# Designing an antibody against the sulfur carrier ThiS

ThiS is a small sulfur carrier protein of thiamine biosynthesis, and ours comes from Candidatus Pelagibacteraceae. The site covers several strands, the neighboring loops and the glycine-rich C-terminal tail.

Target sequence: MEIQLNGNAYPLDKECNIDDFLSKLSIDKTKVAVELNKSVVPKDKYSVTKLAHKDVVEIVTFIGGG

Starting antibody Fv: VH: QVQLQESGPGLVKPSETLSLTCTVSGGSISGGYYYWGWIRQPPGKGLEWIGSILYDGSTNYNPSLKSRVTISVDTSKNQFSLKMNSMTAADTAVYYCARERESVIIDDPNVATSWIGYWGQGTLVTVSS VL: QSALTQPPSVSGAPGQRVAISCTGSSAYLAADGNVHWYQQLPRTAPKLLIYGGSKRPSGVPDRFSGSQSGTSASLVITGLQPEDEADYFCQSLENSRRVLVFGTGTKVTVL

Every structure here is computed, as is every verdict on whether an edit helps, hurts or preserves binding. Numbering is sequential along each chain rather than by an antibody scheme. Antibody residues carry VH or VL, and unlabeled residues belong to the target. Each design is compared with the parent sequence, the best one so far.

## The CDR-H3 loop and its surroundings

In our computational screen, I to K at position 106 of VH is predicted to weaken binding greatly. The isoleucine rests against L5 and N6, whereas the lysine design has no reliable docked structure. A charged side chain probably suits this partly hydrophobic spot poorly, and the parent sequence stays.

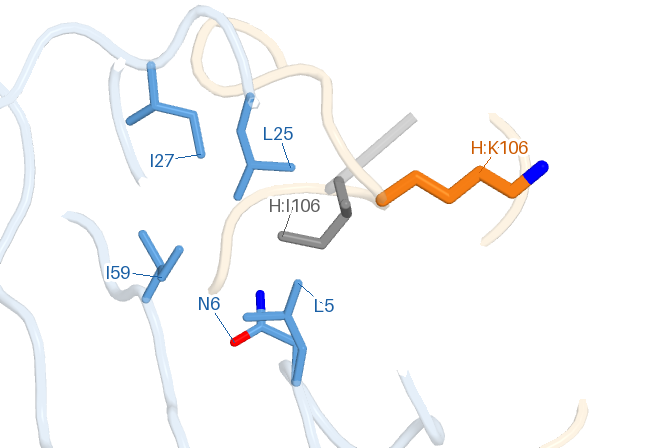
VH I to K at position 106, overlaid on the parent pose near L5, N6 and I59, with the old side chain gray, the new one orange and target residues blue. In every panel, a dashed line is a polar contact in that particular model; only those that persist from model to model count as bonds in the text.

Two VH edits, L to I at position 54 and P to L at position 109, are expected to leave binding about as is. VH I54 keeps the leucine's contact with F62 but loses I63, and VH L109 gives up the proline's contact with I27. Meanwhile, VH I106 trades N6 for L25, and VH N110 hydrogen bonds to the L25 backbone. Gains may offset losses, and neither edit is kept.

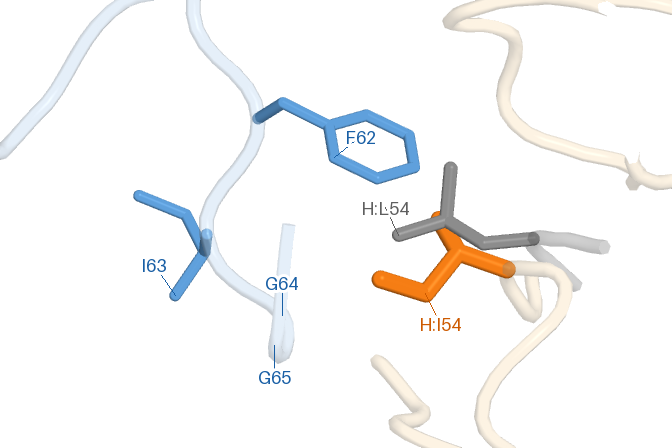
VH L to I at position 54, near F62 and I63.

Relative to the parent sequence, V to L at position 111 of VH with E to D at position 94 of VL seems to favor complex formation in the predictions. Neither position holds a steady target contact before or after. Elsewhere, VH V104 gains a backbone hydrogen bond with I59 and VH P109 reaches S26, while VH Y35 stops packing against I63. The effect may be indirect, through loop shape, and both edits carry forward.

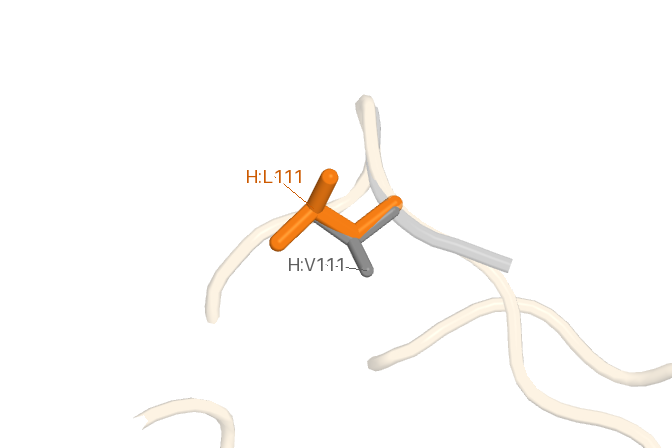
VH V to L at position 111, with no target residue close enough to draw.

## Across the target's strands

Introduced into the parent sequence, R to H at position 101 of VH produces a large predicted loss in binding. The arginine forms salt bridges with E35 and E58 and lies against V60, but with histidine no convincing complex emerges. Shorter and mostly neutral, histidine probably cannot satisfy this acidic pair, and the edit is dropped.

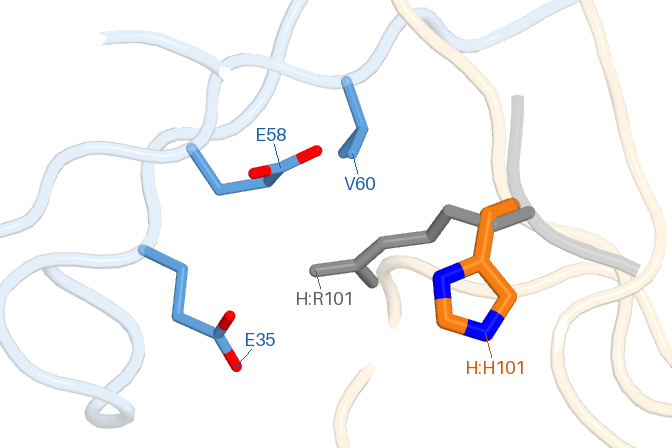
VH R to H at position 101, near E35, E58 and V60.

The design with Y to P at position 33 and I to M at position 106, both in VH, shows far poorer predicted binding and is set aside. The tyrosine covers A33, V40, V60 and F62, and the isoleucine meets L5 and N6. The new design has no trustworthy placement. Proline may distort CDR-H1, though the methionine could also be responsible.

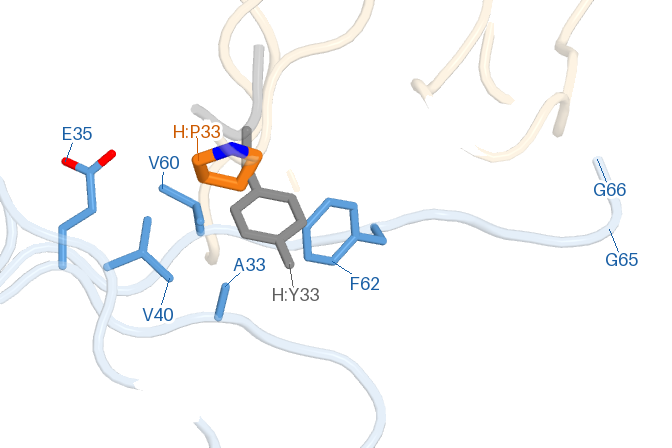
VH Y to P at position 33, near A33, V40, V60 and F62.

Three VH edits, R to V at position 101, S to D at position 103 and V to R at position 104, are predicted to weaken binding sharply. The serine only grazes the target, but the arginine supplies the salt bridges, and the valine sits against I59 while its backbone bonds to N6 and I59. No dependable complex remains, plausibly because both charge pairing and fit are disturbed. The parent sequence stands.

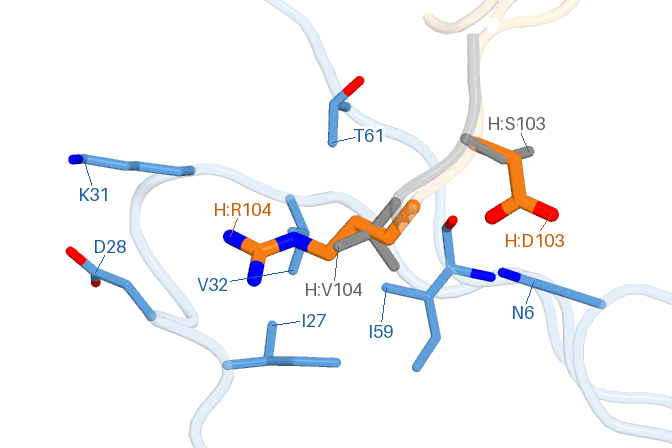
VH V to R at position 104 and S to D at position 103, overlaid on the parent pose near N6, I59 and T61.

Y to N at position 33 of VH is expected to weaken binding and is not kept. Asparagine still touches V60 and F62 but loses A33 and V40, and VH Y35 slips off F62. A small polar amide is probably a poor partner for this hydrophobic patch.

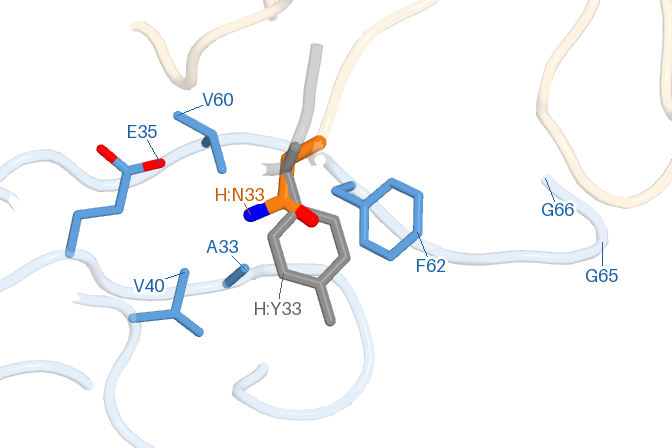
VH Y to N at position 33, near A33, V40, V60 and F62.

Y to H at position 35 with R to S at position 101, both in VH, seems to strongly disfavor the modeled complex. In the parent sequence, which stays, the tyrosine touches F62 and hydrogen bonds to the I63 backbone. The edited design finds no clear position on the target. Losing the arginine's salt bridges could be enough to explain this, so the histidine's own effect is unknown.

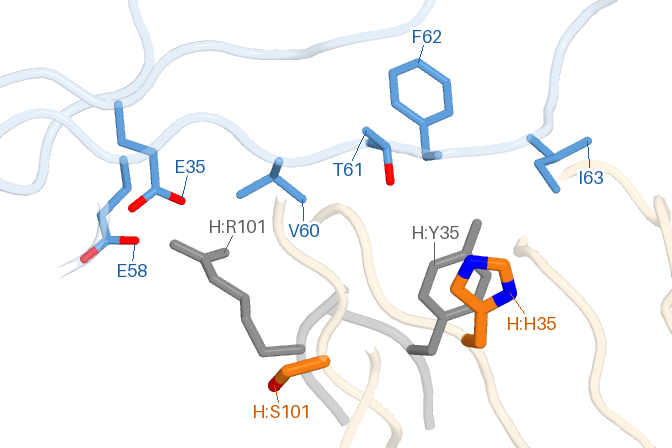
VH Y to H at position 35 and R to S at position 101, near E35, E58, F62 and I63.

Together, E to H at position 102, I to L at position 106 and P to S at position 109 of VH produce a predicted loss in binding. Histidine keeps the backbone pairing with T61 but lacks the glutamate's additional hydrogen bond. Leucine preserves the L5 and N6 contacts, while serine lets go of S26 and I27. VH V104 also shifts from I59 to T61, and a new bond from VH N110 to the L25 backbone apparently fails to compensate. None of the edits is kept.

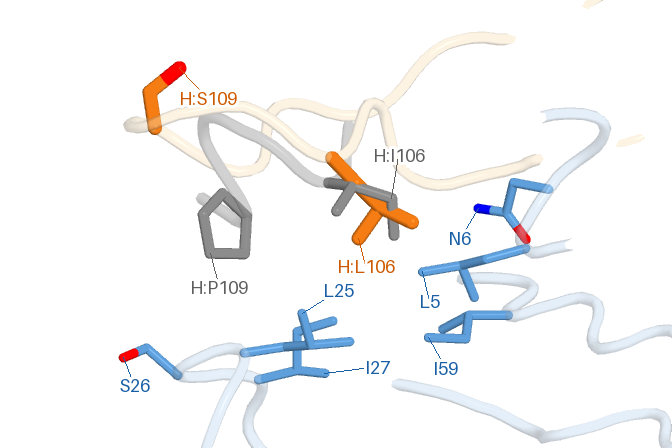
VH I to L at position 106 and P to S at position 109, near L5, N6, S26 and I27.

## The light chain and CDR-H2

The design with K to N at position 55 and R to H at position 98, both in VL, shows better predicted binding and becomes the parent sequence. Asparagine stays against G7 but loses the lysine's hydrogen bond to the N6 backbone. Neither the arginine nor the histidine makes a steady contact, so the contacts do not explain the gain.

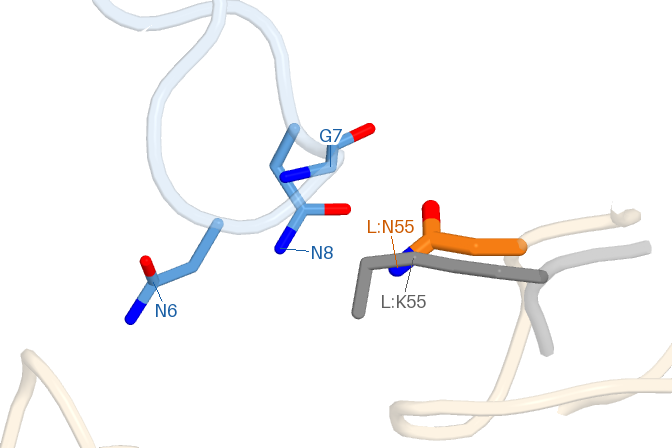
VL K to N at position 55, near N6, G7 and N8.

In our screen, L to Y at position 54, D to R at position 56 and R to E at position 101 of VH are predicted to weaken binding severely. The leucine leans on F62 and the aspartate brushes G64 and G65, but the edited antibody cannot be placed with confidence. Glutamate facing E35 and E58 would turn attraction into repulsion, making it the likeliest cause. All three edits are discarded.

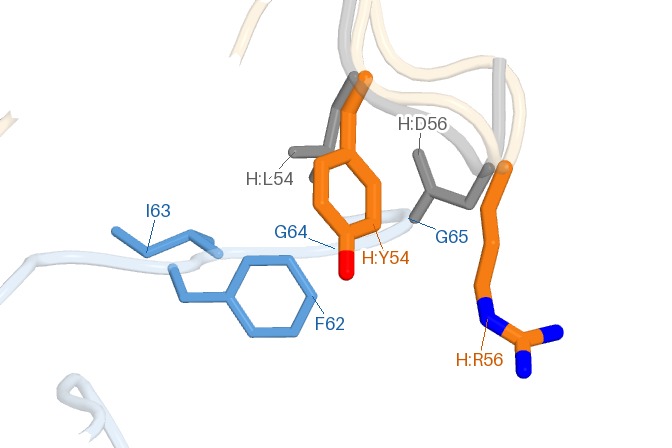
VH L to Y at position 54 and D to R at position 56, overlaid on the parent pose near F62, G64 and G65.

L to N at position 54, D to S at position 56 and I to F at position 106 of VH are expected to weaken binding greatly, and the parent sequence stays. Again, no reliable complex forms. Asparagine offers F62 less hydrophobic surface than leucine does, and phenylalanine may crowd L5 and N6, but the effects cannot be separated.

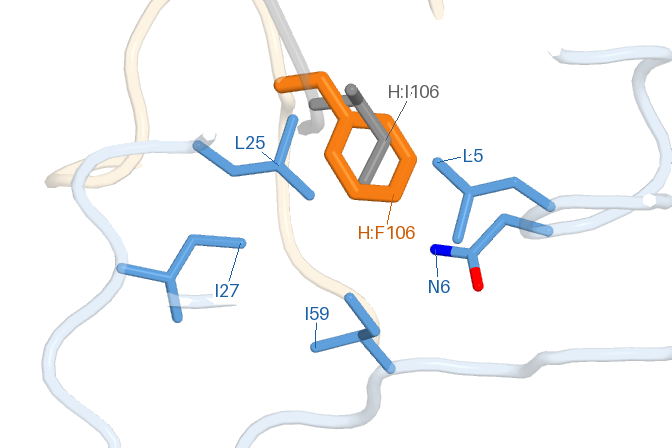
VH I to F at position 106, near L5, N6, L25 and I27.

## CDR-H3 beside N6 and I59

Relative to the parent sequence, V to Y at position 104 of VH seems to strongly disfavor the computed complex and is rejected. Valine nestles against I59, with its backbone bonded to N6 and I59, while tyrosine yields no credible arrangement. Like the earlier arginine, it may be too large to let the backbones meet.

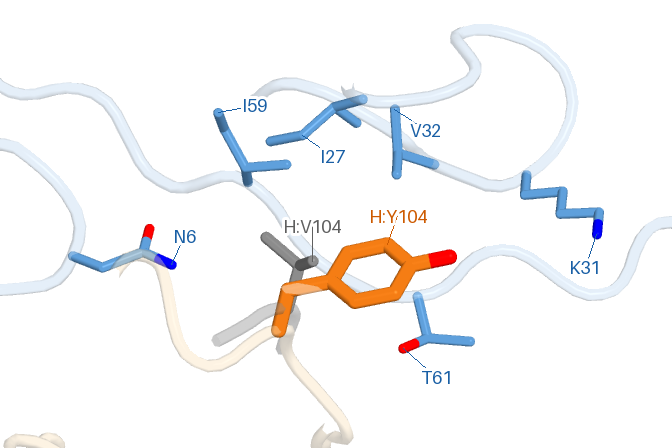
VH V to Y at position 104, near N6, I59 and T61.

S to E at position 103 of VH produces a predicted gain in binding and carries forward. Where serine makes only glancing contact, glutamate lies against N6 and I59, and VH V104 adds a contact with T61. The longer side chain's packing appears to outweigh the cost of bringing a negative charge near E58.

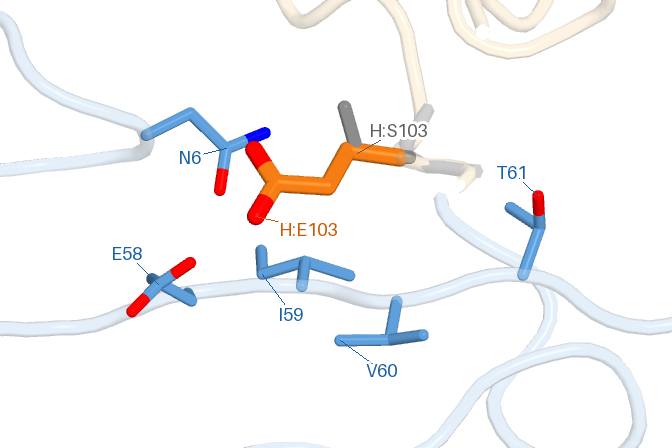
VH S to E at position 103, near N6, E58 and I59.

## CDR-H1 and the target's tail

The design with Y to W at position 33, Y to R at position 35 and P to W at position 109 of VH shows much poorer predicted binding and is dropped. VH W33 retains A33, V40 and F62, while VH W109 keeps I27 and trades S26 for packing and a hydrogen bond at L25. VH R35 merely skims G65, giving up F62 and the I63 backbone. Hydrogen bonds from VH D56 to G65 and from VH E102 to T61 also disappear.

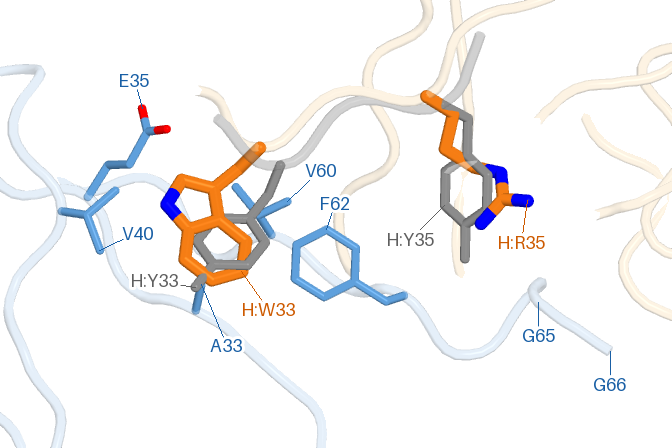
VH Y to W at position 33 and Y to R at position 35, near A33, V40, F62 and G65.

Y to V at position 33, Y to R at position 35 and T to R at position 59 of VH are predicted to strengthen binding, and all are kept. VH V33 touches V60 instead of A33, V40 and F62. VH R35 again only skims G65, VH position 59 still has no steady contact, and VL H98 now meets G64. The contacts do not readily explain the gain. Because the previous design shares VH R35 and the same lost hydrogen bonds, its tryptophans become the likelier cause of its result.

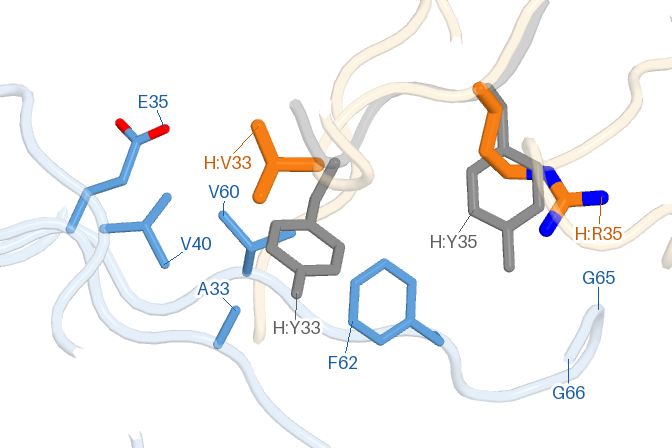
VH Y to V at position 33 and Y to R at position 35, near V40, V60, F62 and G65.

## What ThiS wants from a binder

This last design is the best overall, with a confidently modeled interface and far better predicted binding than the start.

Final sequence: VH: QVQLQESGPGLVKPSETLSLTCTVSGGSISGGVYRWGWIRQPPGKGLEWIGSILYDGSRNYNPSLKSRVTISVDTSKNQFSLKMNSMTAADTAVYYCAREREEVIIDDPNLATSWIGYWGQGTLVTVSS VL: QSALTQPPSVSGAPGQRVAISCTGSSAYLAADGNVHWYQQLPRTAPKLLIYGGSNRPSGVPDRFSGSQSGTSASLVITGLQPEDEADYFCQSLDNSRHVLVFGTGTKVTVL

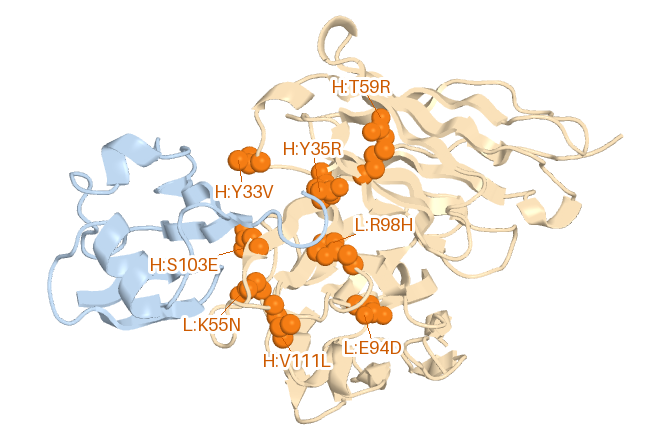
The final complex, with the target pale blue, the antibody pale orange and side chains that differ from the start as orange spheres.

The predictions favor an interface carried by CDR-H3. They favor arginine at VH 101 facing E35 and E58, backbone pairing from VH E102 to T61, and glutamate over serine at VH 103. Compact hydrophobic side chains suit the neighboring spots, with VH V104 against I59 and VH I106 against L5. Around this core, the favored design places VH V33 on V60, VH L54 on F62 and VH P109 on S26 and I27, though these choices are less firmly established.

The predictions argue against replacing VH R101, adding bulk at VH 104, or putting lysine at VH 106 or asparagine at VH 33. They also caution against judging by contacts alone, since some favored designs give up contacts or change only residues that make none.